The target is the lysozyme inhibitor LprI-like N-terminal domain-containing protein from Undibacterium.

Target sequence: MRLPQLLLCLSLSVSSAGAWAQRAASGEDCFFIGGQADARTCLEQRVRDSDTLLQRTEADTSSMVLRWDDTPTNRGRVQRYMLSAGKQYLLYRKEQCELQAALAAGGTGGSHRRYLCILELNEQRILHLQGVQTSLQR

Starting minibinder: MIKLIKKLIKLIKKLKKVIKKIKKLIKKMEKNAKTSSRRERRRQQEELNRLRYQAAQLRFQIRRTLFEIFFDP

Modelled complex:
């Protein structure tokens, strides 16, 4: 099997797995639709989808904090740290993913590196927020 | 190149196993939704979260491996 055909077969398997597991935008299939410009555009769209999911996850978590059966002081403290952690996450994400883009050092792939970085960090943040949601479900 | 392809195949096999566990767990949670205790539902949700984290780690490694294959000049 030639490399493009092998990658196509693997892409189909990975895409199916990613689509149902997280409903998060996955970037794996972007590497099988064409050249580097097409992959960059595909990854950019996946970043938008990922940001939408992150925003929904943050909103869902915040709503659960408001309904959390605990004292008003504890609800307020959790809400403040959750919002502060979200703000700090975005600052960290910006610098870390610009670092990844810079590792391309003038070659191609800087934007691809940036977008992959954002997708990966967003997925980790979403999983952390889902863990908070589980803790709030008493 | 051959090393990266072997790594990718191994990662995809691992991801498929984790996804099978996730599907099986979701089916069990749906089947027992009315009869399971609150404690059992919480345990199942925690296990689902753990499996989703494993899947995310494998997807991360797969994406990184694909990038190396696609952009490793």
């Amino acid at each position: 099997m030639r490399l493009p055909q092998l990658l196509l077969c693997l892409s189909l398997s990975v895409s199916s797995a990613g689509a149902w597991a997280q409903r998060a935008a996955s970037g794996e299939d972007c590497f099988f639709i064409g050249g580097q410009a097409d992959a960059r555009t595909c990854l950019e769209q996946r970043v938008r989808d990922s940001d939408t999911l992150l925003q929904r996850t943050e909103a869902d978590t915040s709503s659960m904090v408001l309904r959390w059966d605990d004292t008003p002081t504890n609800r307020g403290r959790v809400q403040r740290y959750m919002l502060s952690a979200g703000k700090q996450y975005l600052l960290y994400r910006k610098e870390q993913c610009e670092l990844q883009a810079a590792l391309a050092a003038g070659g191609t792939g800087g934007s691809h590196r940036r977008y992959l970085c954002i997708l990966e960090l967003n997925e980790q943040r979403i999983l952390h927020l889902q863990g908070v949601q589980t803790s709030l479900q008493r | 190149m051959i090393k990266l392809i072997k790594k990718l195949i191994k990662l995809i096999k691992k991801l498929k196993k984790v996804i099978k566990k996730i599907k099986k767990l979701i089916k069990k949670m749906e089947k027992n939704a009315k009869t399971s205790s609150r404690r059992e539902r919480r345990r199942q949700q925690e296990e689902l979260n753990r499996l989703r984290y494993q899947a995310a780690q494998l997807r991360f490694q797969i994406r990184r491996t694909l990038f190396e294959i696609f952009f490793d000049p």

All structures and binding outcomes described here are computational predictions, not measurements.

## Variant 1: M1Y+A56Y+R63Y

With M1Y+A56Y+R63Y, predicted binding comes out weaker than for the starting design, which remains the current lead. In the lead, binder M1 touches target L3, and in the second helix A56 rests against target E123 while R63 forms salt bridges with E28 and E123. Tyrosines add bulk and remove that charge pairing, but the variant has no reliable pose to show which matters.

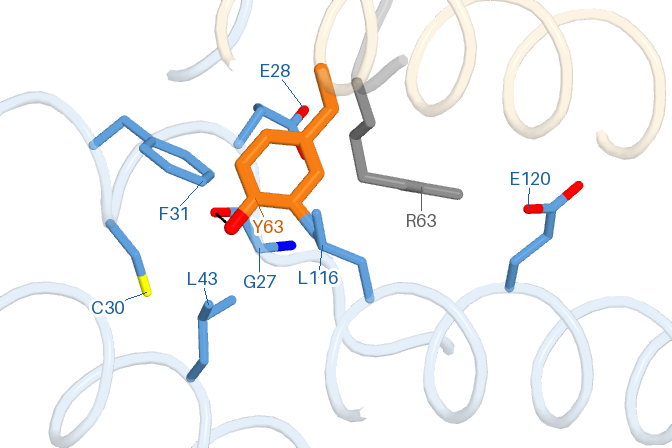
R63Y near target E28, F31, L116 and E120, with the old side chain gray, the new one orange and target residues blue. The close-ups each come from a single predicted structure, whose polar contacts are dashed; the discussion ignores those that don't recur across predictions.

## Variant 2: E46K+F60L+F70L

In the E46K+F60L+F70L variant, modelled recognition of the target is poorer than in the current lead, which is retained. Binder E46 only grazes target T134, whereas F60 lies against target E120 and F70 against F31 and Q36. Losing both rings may cost packing, although the uncertain pose leaves this open.

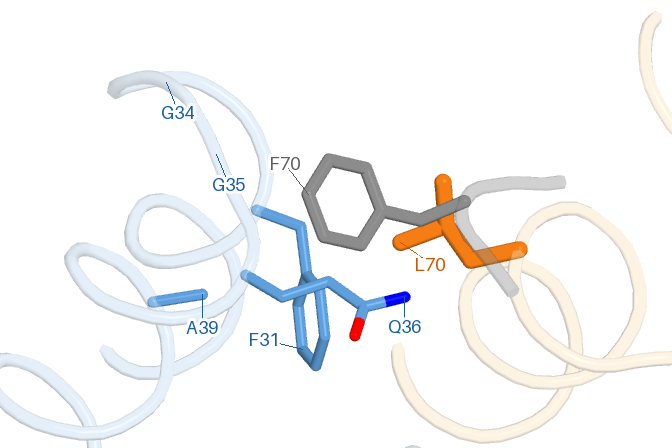
F70L beside target F31, G35, Q36 and A39.

## Variant 3: F67L

Against the target, F67L makes for a better predicted binder and becomes the current lead. Binder F67 in the second helix contacts target F31, H112, R113 and L116; leucine keeps R113 and L116. Binder R63 gains a hydrogen bond to the target S26 backbone, and binder F71 reaches target T108. The smaller hydrophobic side chain may let the helix seat more comfortably.

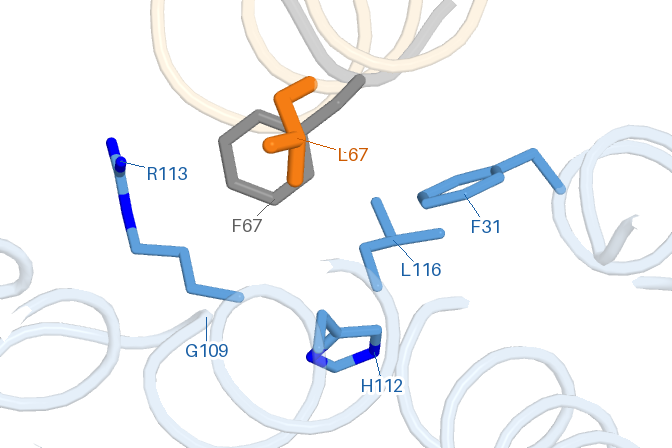
F67L among target F31, H112, R113 and L116.

## Variant 4: A56S+R63A

The A56S+R63A variant improves computed binding and takes over as the current lead. Binder S56 adds a hydrogen bond to target E123. A63 gives up the arginine's salt bridges but still touches target E28 and L116, while binder F60 gains target S26 and L119. The new bond and closer packing could outweigh the lost charge pairs, though neither substitution is tested alone.

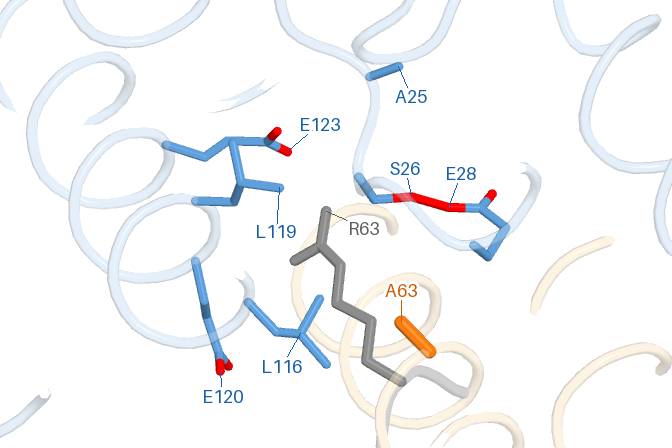
R63A near target S26, E28, L116 and E123.

## Variant 5: L8Q+K16A+F60P

The L8Q+K16A+F60P variant is predicted to show much weaker binding than the current lead and is discarded. In the lead's first helix, L8 touches target L10 and K16 brushes S13, while F60 in the second spans target S26, L116, L119, E120 and E123. No dependable pose emerges. Proline is the likeliest cause, since it removes the ring and disrupts helical hydrogen bonding.

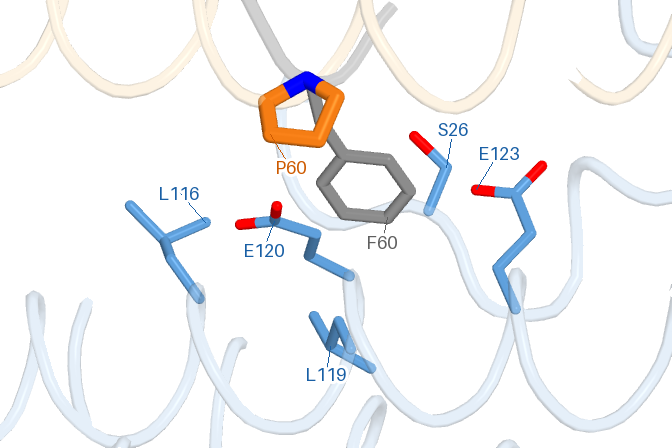
F60P facing target S26, L116, L119, E120 and E123.

## Variant 6: F60Y

The binder is altered by F60Y. Its predicted grip stays about as it was, and the current lead keeps F60. Tyrosine contacts only target L116 and E120, but binder S56, R59 and R64 find new polar partners in target E120, E28 and Q100, respectively. These may offset the reduced packing and the lost salt bridge from binder R64 to target E120.

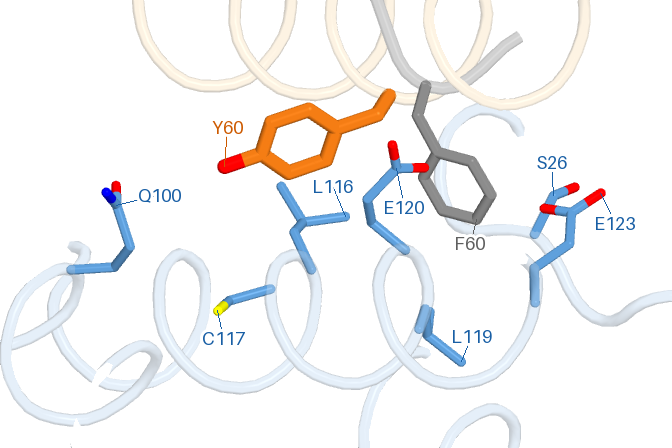
F60Y near target Q100, L116, E120 and E123.

## Variant 7: R59N+F60L+L66P

With R59N+F60L+L66P, modelled binding comes out far weaker, so the current lead stands. In the lead, R59 forms a salt bridge with target E123 and L66 lies against target E28 and F32. The variant cannot be placed with confidence. It removes a charge and the F60 ring and puts proline in the second helix, any of which could contribute.

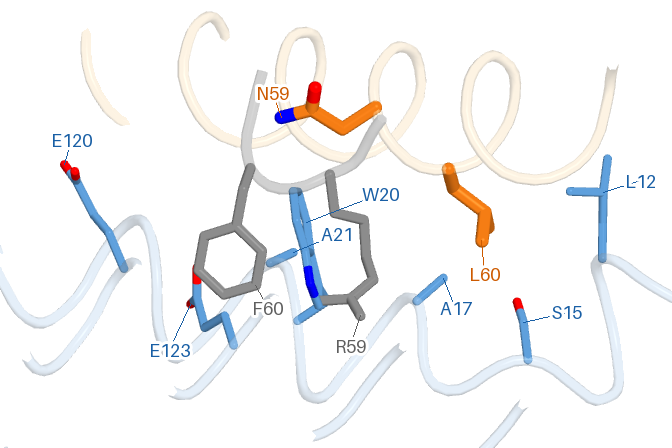
R59N and F60L with target A17, W20, E120 and E123.

## Variant 8: Y53W+A63E+F71R

In the Y53W+A63E+F71R variant, predicted recognition is much poorer than in the current lead, and nothing is carried forward. The lead's Y53 contacts target Q124 and L127, A63 sits by target E28 and L116, and F71 covers target Q36, T108, G109 and H112. Glutamate might repel target E28 and arginine might replace the ring poorly, but no trustworthy pose confirms either.

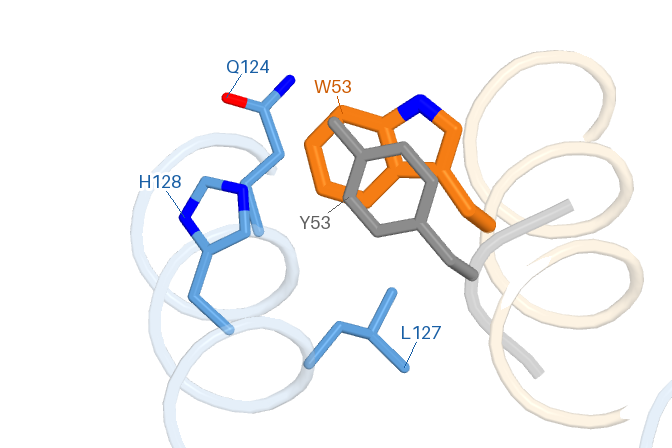
Y53W beside target Q124, L127 and H128.

## Variant 9: K16I+Y53L+F70N

K16I+Y53L+F70N makes for a worse binder by prediction and is dropped. Binder I16 has no consistent target contact, and L53 keeps target L127 but loses Q124. Binder F70 covers target F31, G35, Q36 and A39, whereas asparagine only skims F31 and Q36. Both sites appear to suit a broad ring, though their contributions cannot be separated.

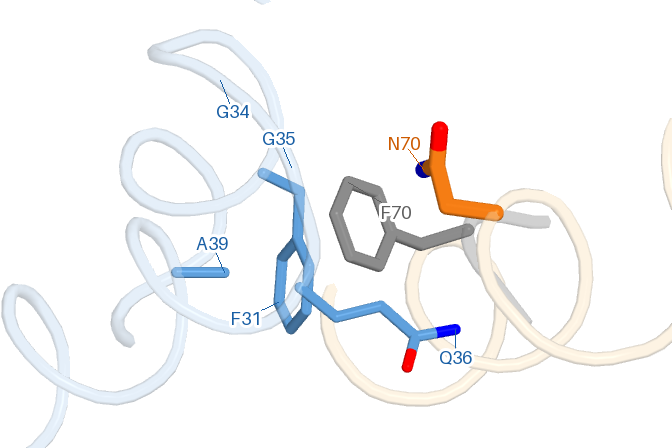
F70N near target F31, G35, Q36 and A39.

## Variant 10: K23E

K23E does essentially nothing to computed binding, and the current lead is unchanged. In the binder's first helix, lysine scarcely reaches target S16, while glutamate rests against it. Neither forms a salt bridge, which may explain why reversing the charge matters so little.

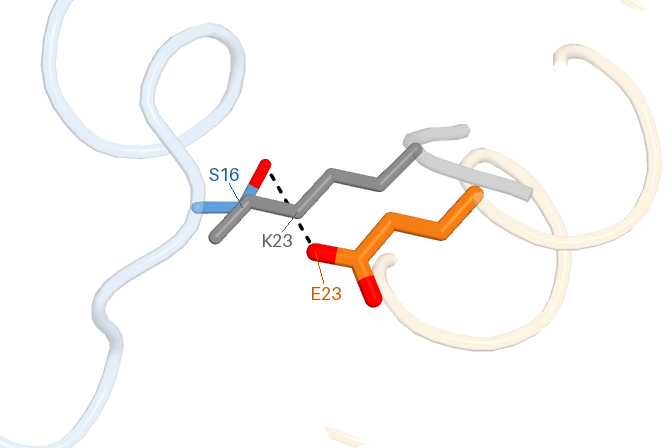
K23E next to target S16.

## Variant 11: E46F+P73N

The E46F+P73N variant is predicted to show stronger binding and becomes the current lead. Where binder E46 grazes target T134, phenylalanine lies across G131, T134 and S135, small residues that leave room for a ring. Binder N49 also gains a hydrogen bond to the target L127 backbone. The binder's terminal position 73 makes no lasting contact in either form, so F46 is the more plausible source of the gain.

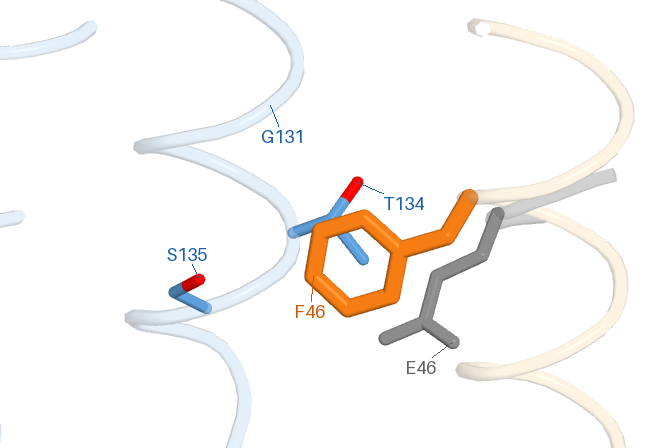
E46F against target G131, T134 and S135.

## Variant 12: L67V

The binder is altered by L67V. Its modelled grip loosens sharply, so the current lead keeps L67. Leucine now contacts target F31, H112, R113 and L116, but valine reaches only F31 and H112, and binder F70 loses target G35, Q36 and A39. Valine is probably too short, and its β-branching suits a helix less well. Given the gain from F67L, this site seems to prefer an intermediate size.

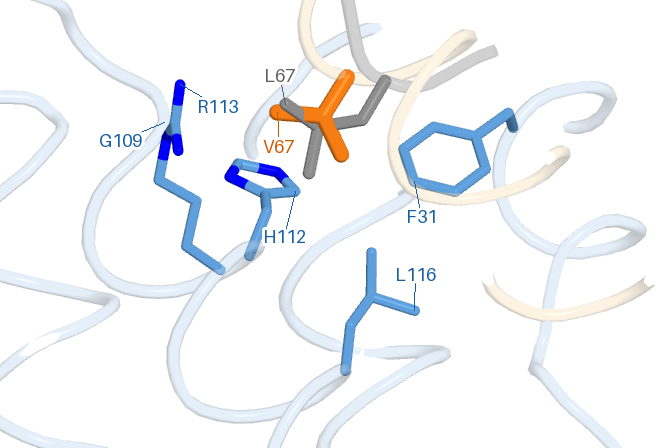
L67V among target F31, H112, R113 and L116.

## Variant 13: K23E+R38K

With K23E+R38K, predicted binding comes out about equal to that of the current lead, which stays. Binder E23 gains a hydrogen bond to the target S16 backbone, while K38, early in the second helix, loses most of the arginine's contact with target R138. Both sites appear peripheral.

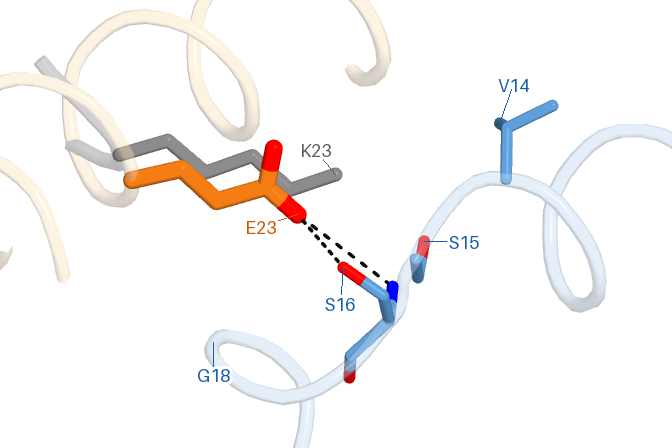
K23E near target V14, S15 and S16.

## Variant 14: I19L+L66Y

In the I19L+L66Y variant, computed recognition roughly equals that of the current lead, and neither substitution is kept. Binder position 19 trades target V14 for A17. Y66 retains target F32 and exchanges E28 for L7. Contacts move without clearly growing, which suggests some tolerance at both positions.

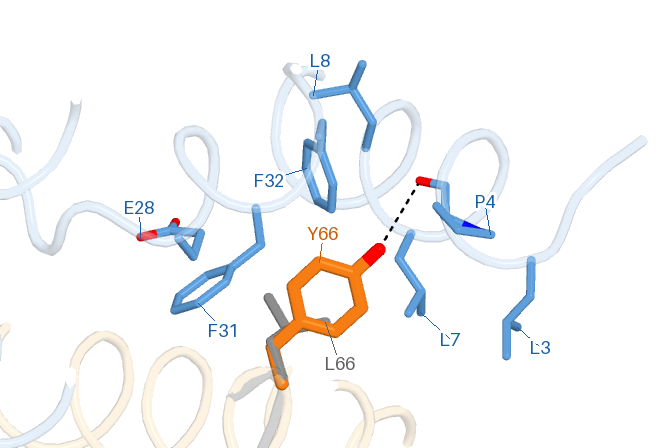
L66Y near target L7, E28 and F32.

## Variant 15: L8A+N49H

L8A+N49H makes for a worse predicted binder than the current lead and is set aside. Binder A8 loses the leucine's contact with target L7. H49 touches target Q130 and G131 and hydrogen-bonds to T134, but gives up the asparagine's bond to the L127 backbone. Either loss might outweigh the new contacts.

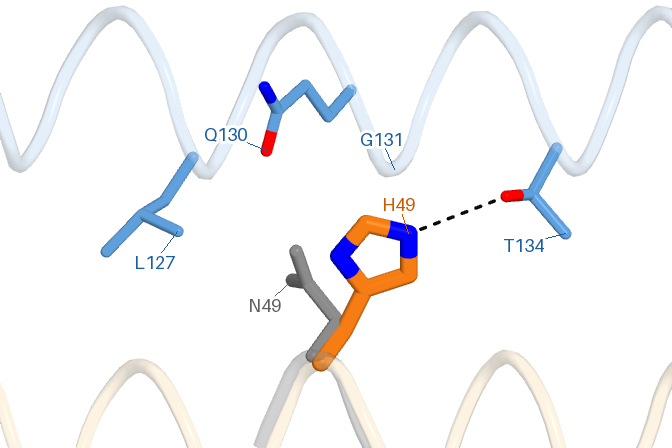
N49H beside target L127, Q130, G131 and T134.

## Variant 16: K23E+Y53F+R64Y

The K23E+Y53F+R64Y variant improves modelled binding and becomes the current lead. Binder F53 keeps target Q124 and L127 and adds H128. Y64 replaces a salt bridge to target E120 with packing against L116 and a hydrogen bond to the C117 backbone, using both its ring and its hydroxyl. Binder E23 hardly meets target S16 and made little difference alone, so the gain probably comes from one or both aromatic substitutions.

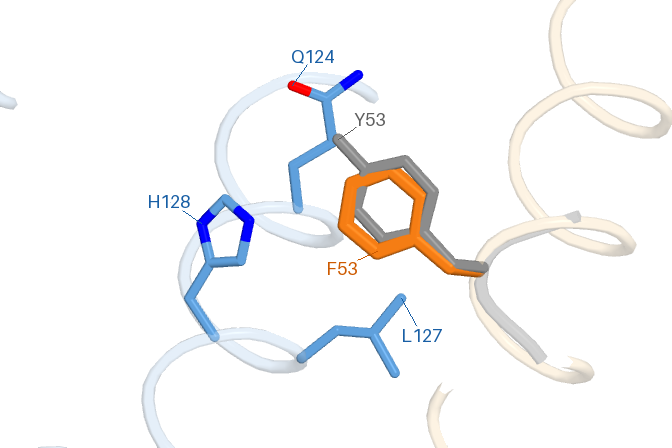
Y53F against target Q124, L127 and H128.

## Variant 17: E23S+F60Q

The E23S+F60Q variant is predicted to show weaker binding than the current lead and is not adopted. Binder S23 loses a marginal contact with target S16. Q60 keeps only target E120, giving up S26, L119 and E123, and the pose shifts. Since tyrosine is tolerated here, loss of the ring is the likelier explanation.

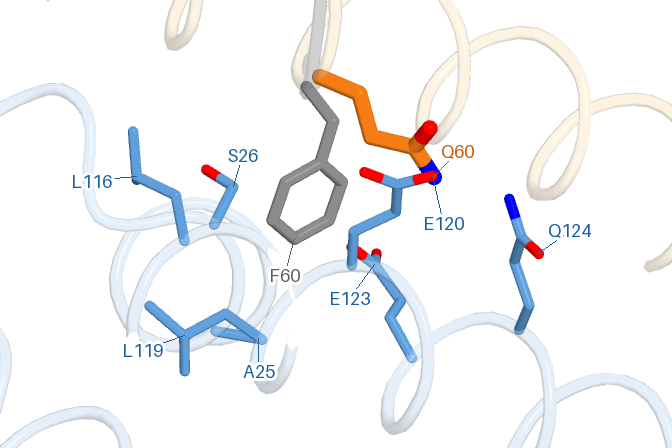
F60Q facing target S26, L119, E120 and E123.

## Variant 18: Q45P+L67Q

The binder is altered by Q45P+L67Q. Its predicted grip becomes far looser, and the current lead is retained. Binder P45 still touches target T134, but Q67 keeps only target F31, losing H112, R113 and L116. The binder also moves, and its F46 loses target G131. Both a helix-distorting proline and a polar group in leucine's site could be responsible.

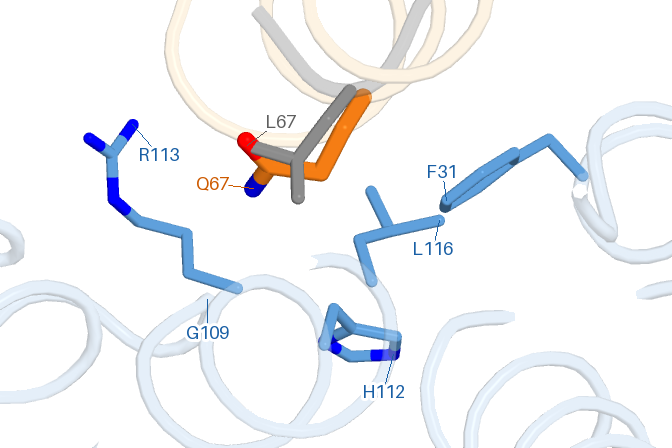
L67Q among target F31, H112, R113 and L116.

## Final design

The best design is variant 16, which carries K23E+E46F+Y53F+A56S+R63A+R64Y+F67L+P73N. It has a confidently modelled interface and is predicted to bind far better than the starting design.

Final sequence: MIKLIKKLIKLIKKLKKVIKKIEKLIKKMEKNAKTSSRRERRRQQFELNRLRFQASQLRFQIAYTLLEIFFDN

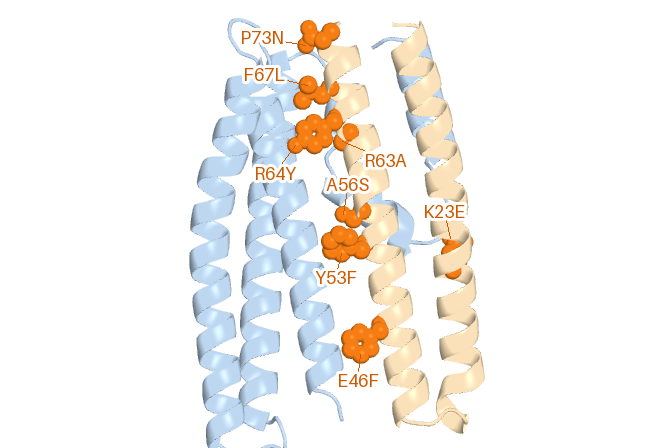
The final complex, with the target pale blue, the binder pale orange and side chains that differ from the start as orange spheres.

## What the predictions favor

The binder's second helix carries most of the interface. The clearest preference is for leucine at 67, against target F31, H112, R113 and L116, where phenylalanine does less well and valine much worse. Position 60 accepts phenylalanine or tyrosine near target E120.

Other preferences are inferred from combined substitutions. The predictions favor rings at binder 46 (over target G131 and T134), 53 (against L127), 64 (tyrosine, by L116 and C117), and 70 and 71 (around Q36). Small residues suit binder 56 and 63, with serine at 56 bonding to target E123. Binder R59 pairs with that same glutamate, and N49 bonds to the target L127 backbone. First-helix positions 19 and 23 appear tolerant.

The predictions argue against proline within the second helix, non-aromatic replacements at 60, 70 or 71, shorter or polar side chains at 67, and glutamate at 63 beside target E28.